Editing a nanobody against a bacterial DUF5615 protein

The target is a bacterial DUF5615 domain-containing protein: MLKLLADENFDNTVVRGLLRRNPNIDIVRVQDVGLSGEHDPTILTWAAQENRVLLTHDVATITRYAYERIAQGQPMPGVIEVGVDVSIGKVIEDILIILECSLEGELEGQIQYLPL

The starting nanobody, numbered sequentially along its chain, is: QVQLQESGGGLVQAGGSLRLSCTTSGRTSSIFQLSWFRQAPGEEREFVGAIITSRGSTYYADSVKGRFTISRDNAKNTFYLQMNSLKTEDTAVYYCAAVLGRRVGLLPGQYDYWGQGTQVTVSS

A model of the two together, with the target as the first chain:
């Protein structure tokens, strides 16, 4: 099962909803691992070291750094970009589908946009 | 299905310019990302640049940044790679490739459809 990292500003209602639906989901938040206020390149580096897919609402900045990592041949386990207009229920369902259908490492070098 | 056809390759002197086209057909509204790759003899395919169709945002490899520009003409279902200040190391077969799902990637194995390639040769 893919391991997840929720960006500091990622909707915590989604995080709680995921864990309610499947308590075995391995998800941590940036603020809970001592990375509050860190720059996006630091967050992506930590995610790669921990083999975690980043959940974020950030459309511009994190995407650019993710591309730079891949272009430089650096590990990028994946990013899931969640639209701000998507209902919480749809976001939860789509993330559950990704977790159910993806092998470990399958999002390497990819940015997946939600909704699916 | 989606079909991709590159054109515009050829021989050009160093310092010159060339514009490649990638004409798309089929379910073209489903294309989420269009990218250019290149492959020199004996090398792996190298990412050149990409455009995300929904936003028009573009991304480039460091080796071509500032020299190459990707653009789109929706009326013609065509994407362009404008290559300026060409160098002999830009010599390669250039491919366009497309991703249909709501995802982006930079690795060749992440693309759903590929063109046949067009040769660009830059002479000194």
């Amino acid at each position: 099962m893919l391991k997840l990292l929720a960006d500091e500003n990622f909707d915590n209602t989604v995080v709680r909803g995921l864990l309610r639906r499947n308590p075995n989901i391995d998800i941590v938040r940036v603020q809970d691992v001592g990375l509050s206020g860190e720059h996006d390149p630091t967050i992506l580096t930590w995610a790669a070291q921990e083999n975690r897919v980043l959940l974020t609402h950030d459309v511009a900045t994190i995407t650019r750094y993710a591309y730079e990592r891949i272009a430089q041949g650096q590990p990028m386990p994946g990013v899931i970009e969640v639209g701000v207009d998507v209902s919480i229920g749809k976001v939860i369902e789509d993330i559950l589908i990704i977790l159910e259908c993806s092998l470990e490492g399958e999002l390497e070098g990819q940015i997946q946009y939600l909704p699916l | 299905q989606v079909q991709l056809q590159e054109s515009g390759g050829g021989l050009v002197q160093a310092g010159g310019s060339l514009r490649l086209s990638c004409t798309t057909s089929g379910r073209t509204s489903s294309i989420f990302q269009l990218s250019w790759f290149r492959q020199a003899p004996g090398e792996e395919r190298e990412f050149v640049g990409a455009i995300i169709t929904s936003r028009g945002s573009t991304y480039y490899a460091d080796s071509v940044k500032g020299r190459f520009t990707i653009s789109r003409d929706n009326a013609k279902n065509t994407f362009y790679l404008q290559m300026n200040s060409l160098k002999t190391e830009d010599t390669a077969v250039y491919y366009c490739a497309a991703v249909l799902g709501r995802r982006v990637g930079l690795l060749p194995g992440q693309y759903d459809y590929w063109g046949q390639g067009t040769q660009v040769t830059v002479s000194s």

All structures and outcomes here come from computational prediction, and none is measured.

The first candidate carries R102Y+R103Q, and predicted binding to the target drops. In the starting design, Arg102 of the binder's CDR3 loop lies against target Tyr113 and hydrogen bonds with Gln112 and the backbones of Tyr113 and Pro115, while binder Arg103 rests on Gln112. The candidate cannot be placed reliably on the target, so its new contacts are unknown, and the two edits cannot be judged separately. The starting design remains the current lead.

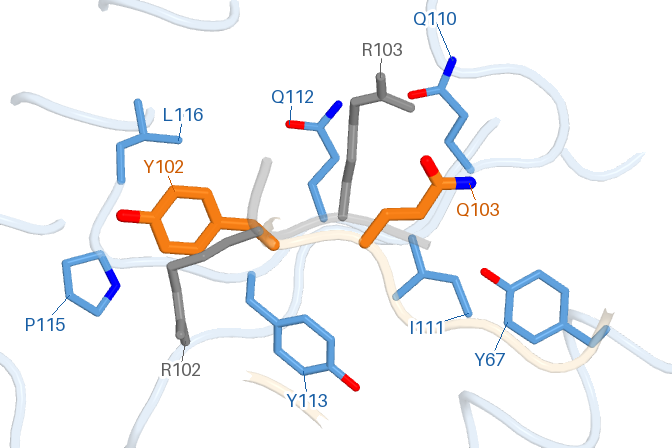
R102Y+R103Q near target Gln112, Tyr113 and Pro115, with old side chains in gray, new ones in orange and target residues in blue. Dashes in these pictures mark polar contacts in a single prediction; the discussion ignores those that don't recur across predictions.

F32R+R102L likely makes the nanobody a looser binder than the current lead. Binder Phe32, in CDR1, and Arg102 both lean on target Tyr113. Exchanging a ring for a charge at one position, and a charge for a short hydrocarbon at the other, may disturb the packing around that tyrosine, though the modelled arrangement is too uncertain to show it.

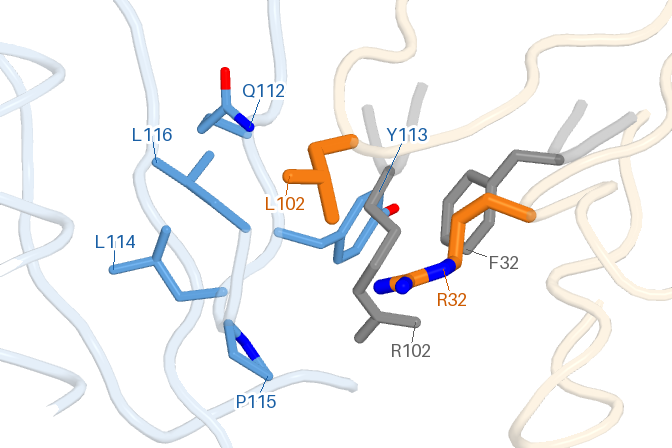
F32R+R102L beside target Gln112, Tyr113 and Pro115.

With L106I, the nanobody likely ranks below the current lead as a binder. Leu106 in CDR3 sits against Tyr67 and Ile70 on a target helix. Isoleucine has the same size and a similar hydrophobicity but branches closer to the backbone. No dependable binding geometry emerges, so a need for leucine's particular shape is only an inference.

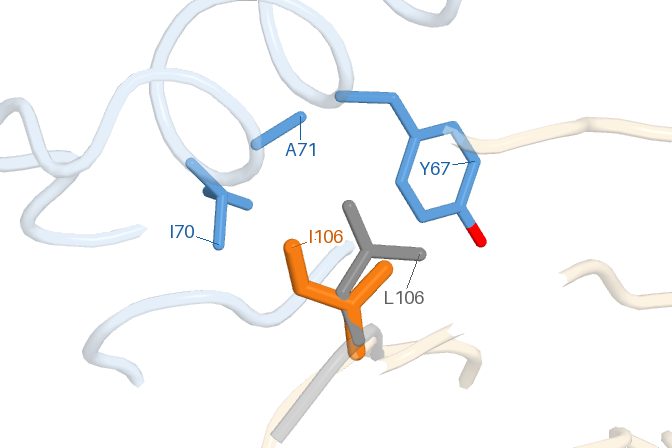
L106I beside target Tyr67, Ile70 and Ala71.

The next candidate has L106Q, and its predicted affinity is lower than that of the current lead. Glutamine puts a polar amide where leucine meets the ring of target Tyr67 and the hydrocarbon of Ile70. Its position is unresolved, but burying an amide without hydrogen bond partners is generally costly.

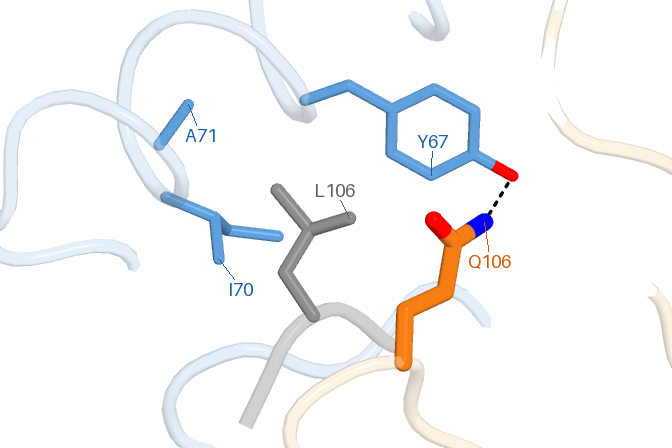
L106Q with target Tyr67, Ile70 and Ala71.

In the model, Q110N appears to leave the nanobody better at binding the target. Binder Asn110, in CDR3, keeps both of the glutamine's contacts, a hydrogen bond to the backbone of target Glu108 and packing against the target's own Gln110. Nearby, binder Arg103 gains a hydrogen bond to target Gln110, and binder Leu107 now touches Glu108. An amide shorter by one methylene may let the loop settle closer. This candidate becomes the current lead.

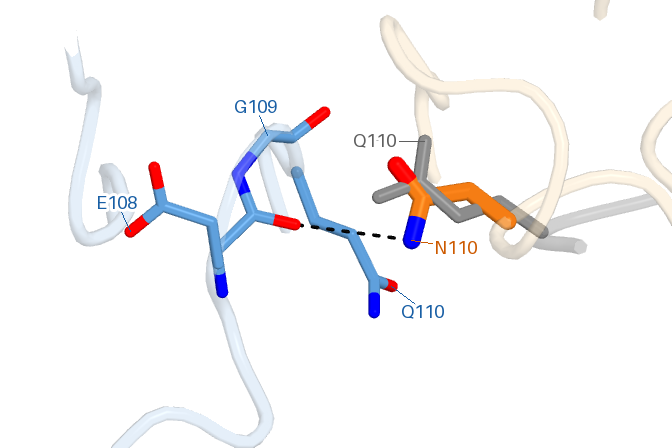
Q110N on the binder, facing target Glu108, Gly109 and Gln110.

Given F32W+V104F, predicted binding falls sharply. Binder Trp32 still meets target Tyr113. In CDR3, Phe104 retains valine's backbone hydrogen bond with target Ile111 and its packing against Ile111 and Tyr113, but touches Thr63 in place of Tyr67. Both edits add bulk around Tyr113, so crowding is plausible, although either could be responsible.

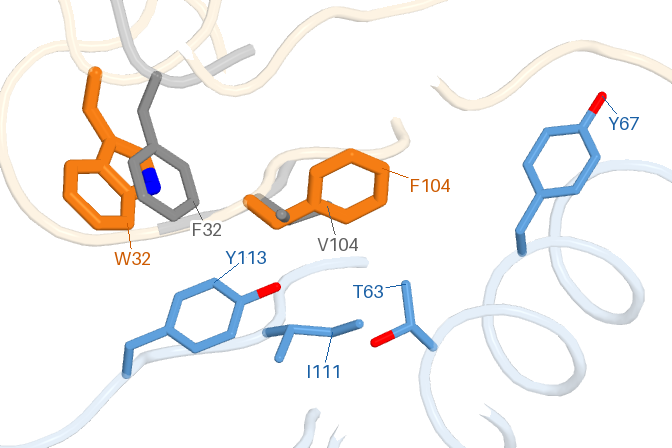
F32W+V104F among target Thr63, Tyr67, Ile111 and Tyr113.

R102F is tried alone, and modelled binding drops steeply, with no trustworthy placement of the nanobody. Phenylalanine could in principle pack against target Tyr113, but its side chain cannot donate a hydrogen bond to the backbone of Pro115 as arginine does. The earlier candidates with tyrosine or leucine here also lose ground, which fits a need for arginine's long reach and polar tip.

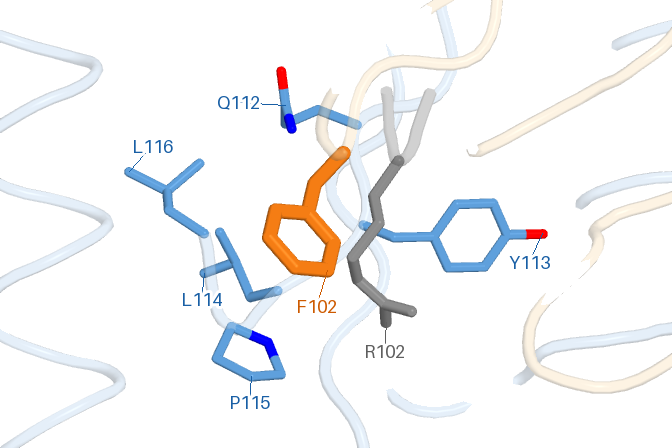
R102F alongside target Gln112, Tyr113, Leu114 and Pro115.

Q33M likely makes a much looser binder than the current lead. Gln33 in CDR1 hydrogen bonds to target Tyr67, whereas methionine, though similar in size, is a poor hydrogen bond partner. The model settles on no clear complex, but the result suggests that this position needs a polar group.

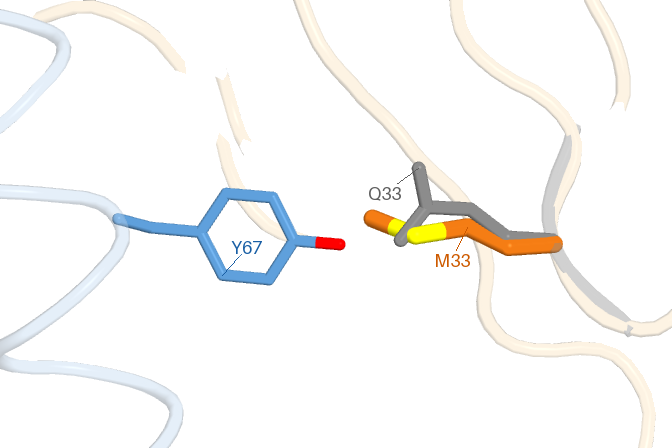
Q33M near target Tyr67, with the candidate laid onto the earlier design's pose.

With R55M+L107W, the nanobody is expected to rank below the current lead in binding. In CDR2, Arg55 touches target Val59, while Met55 contacts Tyr113 instead. In CDR3, Trp107 meets the same target residues as leucine, namely Ile70, Glu108 and Gly109, but binder Asn110 loses its hydrogen bond to the Glu108 backbone. The larger ring may nudge the loop, though its effect cannot be separated from that of Met55.

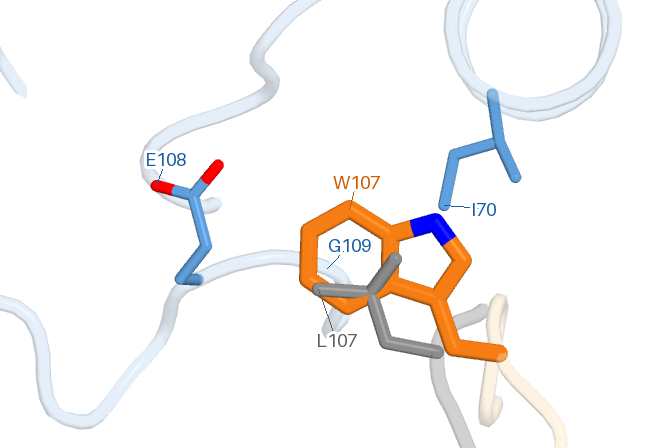
L107W against target Ile70, Glu108 and Gly109.

For V104H+L106V, computed affinity is far below that of the current lead. Binder Val104 and Leu106 both pack against target Tyr67, and their backbones hydrogen bond with target Ile111 and Gly109, respectively. Histidine brings a larger, polar ring to one position and valine shortens the other. The new contacts cannot be read with confidence, but either edit could spoil this hydrophobic patch.

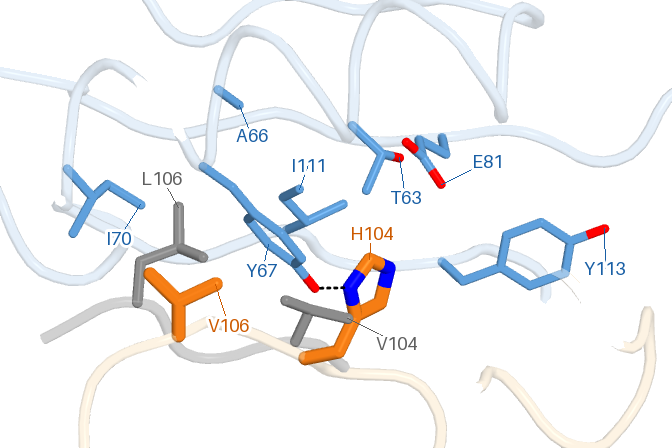
V104H+L106V amid target Tyr67, Ile70, Ile111 and Tyr113.

Q33E+I52L appears, in the model, to improve binding. Binder Glu33 keeps the hydrogen bond to target Tyr67, and a carboxylate is a good acceptor for a tyrosine hydroxyl. In CDR2, Ile52 only grazes target Thr63 and Tyr113, and Leu52 is just as lightly engaged with Tyr67 and Tyr113.

CDR3 adjusts as well. Binder Leu106 gains packing against target Gln110 and Ile111 but loses its backbone bond with Gly109, whose backbone now bonds to binder Asn110. Binder Arg103 gives up its bond to target Gln110. Neither edit can be credited alone, and both pass into the current lead.

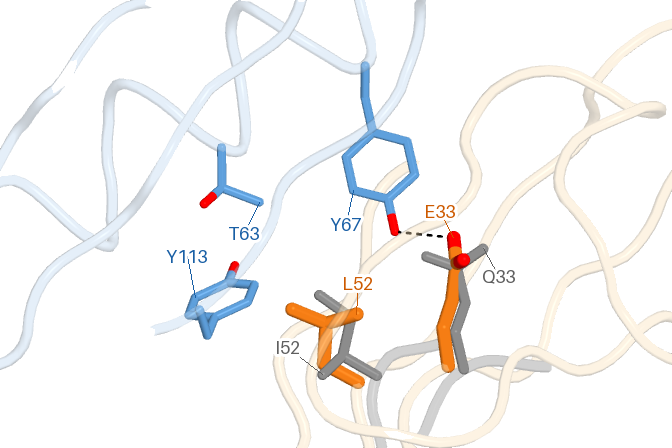
Q33E+I52L with target Thr63, Tyr67 and Tyr113.

Predicted binding stays level with G105A. Like the glycine, Ala105 in CDR3 only brushes target Gly109 and Gln110, so the added methyl finds little to do. Binder Arg102 loses its packing against target Pro115, and binder Asn110 its hydrogen bond to target Gln110, without evident cost. The edit is not kept.

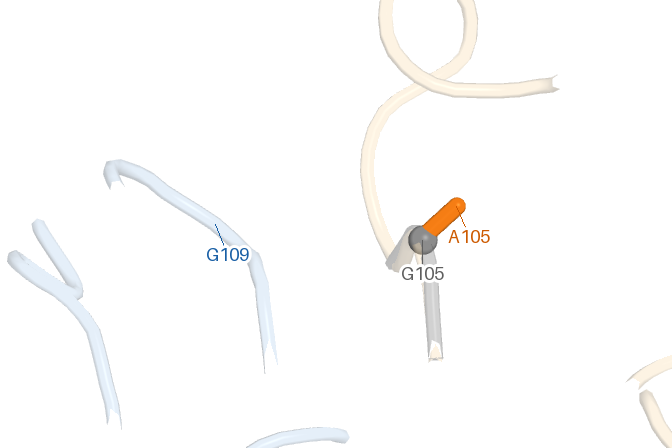
G105A next to target Gly109.

When Y59K+R103S is tried, modelled binding drops heavily. Tyr59 in CDR2 lies across Thr63, Arg64 and Tyr67 of the target helix, and binder Arg103 rests on target Gln112. Lysine lacks the flat ring and could bring positive charge near Arg64, while serine has little reach. Either might matter, and the predicted complex is too uncertain to distinguish them.

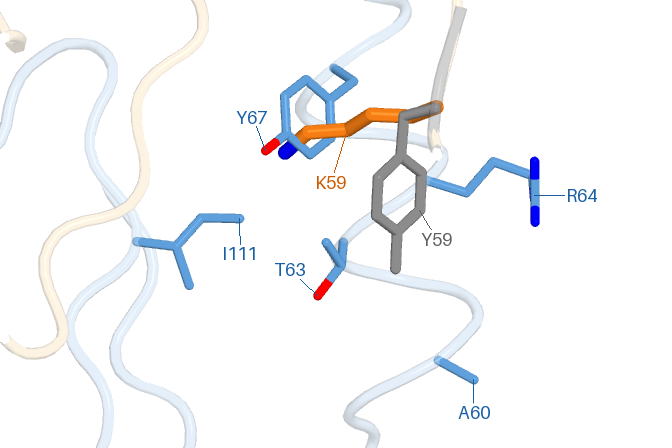
Y59K near target Thr63, Arg64 and Tyr67, with the candidate laid onto the earlier design's pose.

N110T likely makes the nanobody a far looser binder than the current lead. Binder Asn110 hydrogen bonds to target Gln110 and the backbones of Glu108 and Gly109, whereas threonine keeps only the packing against Gln110. Binder Leu106 also loses touch with target Ala66, Gln110 and Ile111, although binder Arg55 gains contact with Tyr113. Threonine's short, branched side chain seems unable to supply the bonds that an amide makes here.

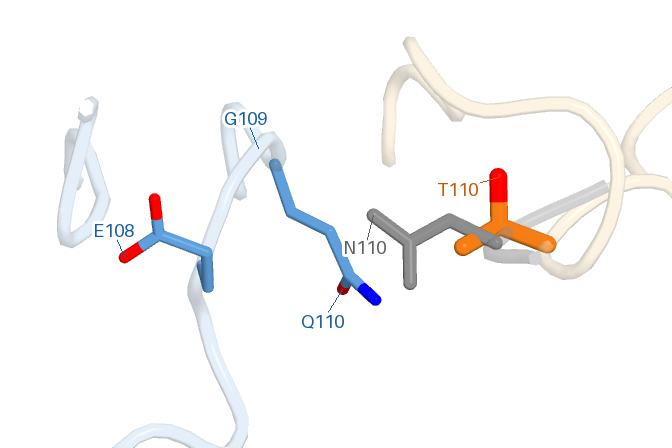
N110T on the binder, opposite target Glu108, Gly109 and Gln110.

With L106F, the candidate likely ranks below the current lead as a binder. Binder Leu106 by now nestles among target Ala66, Tyr67, Ile70, Gly109, Gln110 and Ile111, but phenylalanine reaches only Tyr67 and Ile70. Target Tyr67 also loses its hydrogen bond with binder Glu33 and its packing with binder Ala50, and binder Arg102 no longer packs against Pro115. The ring apparently fits poorly between the target's helix and strand.

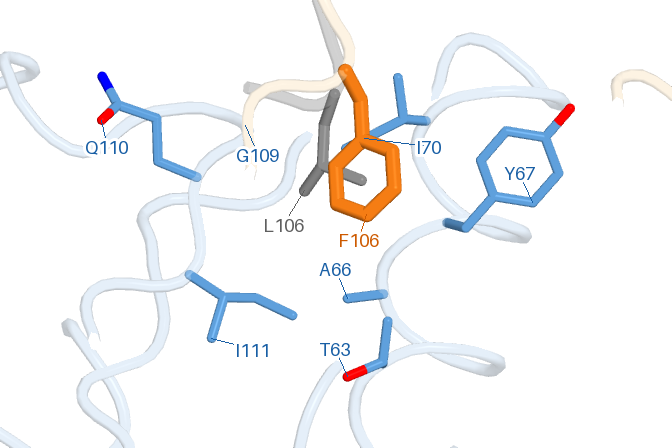
L106F among target Ala66, Tyr67, Ile70 and Ile111.

The candidate with E33Q+R55G matches the current lead in predicted affinity. Binder Gln33 still hydrogen bonds to target Tyr67, while Gly55 gives up arginine's contact with target Val59. The CDR3 contact changes that accompanied Q33E+I52L are reversed. This suggests that position 33 accepts either polar residue and that the Val59 contact matters little, although the edits could offset each other. Neither is carried forward.

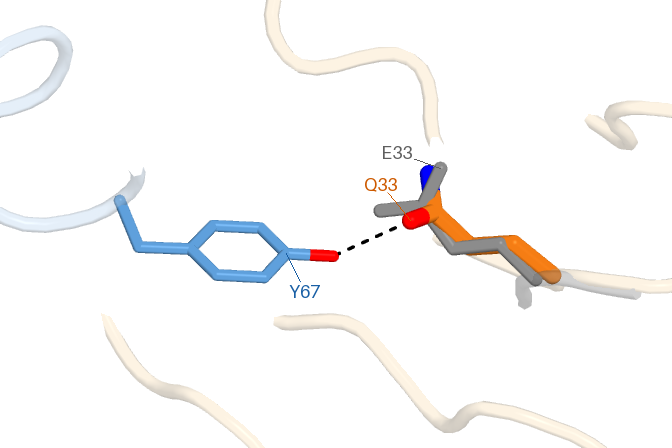
E33Q beside target Tyr67.

In the model, L106Y appears to leave the nanobody much worse at binding. Tyrosine touches only target Ile70 and Ala71, abandoning leucine's contacts with Ala66, Tyr67 and the stretch from Gly109 to Ile111. Binder Ala50, Tyr59 and Arg102 lose packing against target Tyr67, Arg64 and Pro115, respectively. As with phenylalanine, the ring seems too large for the site, and the hydroxyl may add to the mismatch.

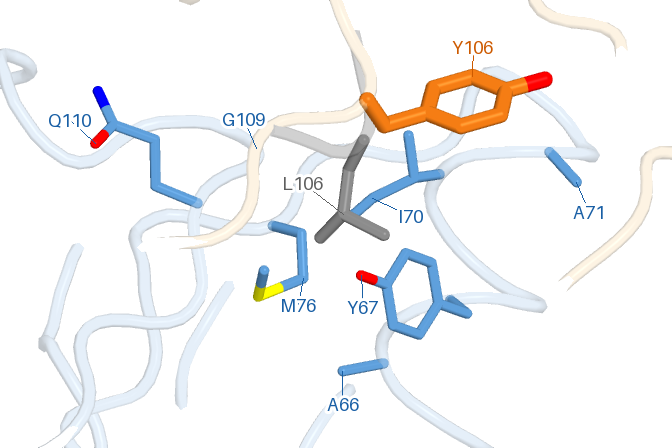
L106Y near target Ala66, Tyr67, Ile70 and Ala71.

Given S57D, predicted binding rises. Neither serine nor aspartate at this CDR2 position makes a lasting contact with the target. Elsewhere, binder Arg103 regains its hydrogen bond to target Gln110, and binder Arg102 loses packing against Pro115. The added negative charge may act indirectly, but the contacts do not explain the gain. The edit joins the current lead.

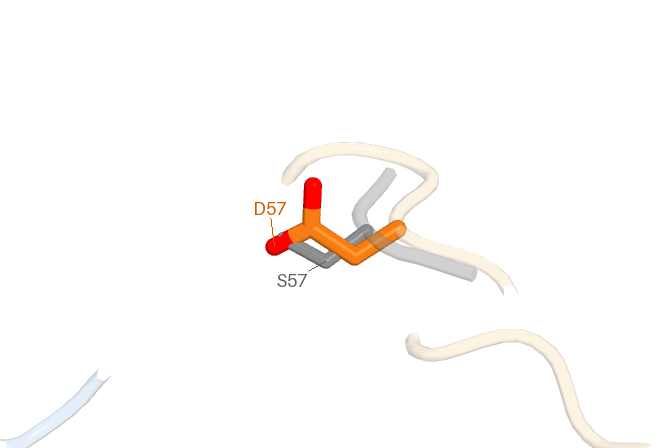
S57D on the binder, with no target residue close enough to draw.

The best design overall carries Q33E+I52L+S57D+Q110N. It is predicted to bind far better than the starting nanobody, with moderate confidence in the modelled interface.

Its sequence is: QVQLQESGGGLVQAGGSLRLSCTTSGRTSSIFELSWFRQAPGEEREFVGAILTSRGDTYYADSVKGRFTISRDNAKNTFYLQMNSLKTEDTAVYYCAAVLGRRVGLLPGNYDYWGQGTQVTVSS

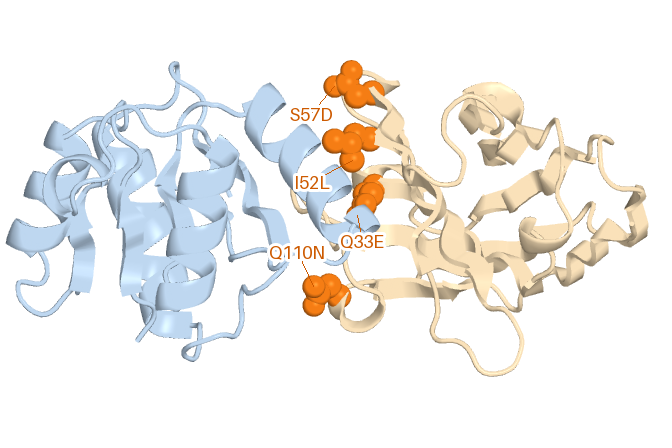
The whole final complex, with the target in pale blue, the binder in pale orange and side chains that differ from the start as orange spheres.

The predictions favor a binder that engages both the target helix around Tyr67 and the target strand from Gln110 to Leu114. Along the strand, binder residues 102 and 104 pair backbone to backbone with Tyr113 and Ile111. Arginine is preferred at 102, where it also reaches the backbones of target Leu114 and Pro115, and compact valine appears to suit 104, although that position is only edited alongside others. Leucine at binder position 106 bridges helix and strand, and asparagine at 110 does better than glutamine or threonine.

On the helix, the favored design surrounds target Tyr67 with binder Phe47, Ala50 and Tyr59, plus a hydrogen bond partner, glutamate or glutamine, at 33. Binder Phe32 covers target Tyr113, Leu107 touches target Ile70, and Asp62 bonds to target Gln72. Aspartate is also favored at binder position 57, for reasons that remain unclear. The predictions argue against aromatic, polar or beta-branched residues at 106, against replacing Arg102, and against side chains that give up the hydrogen bonds at 33 or 110.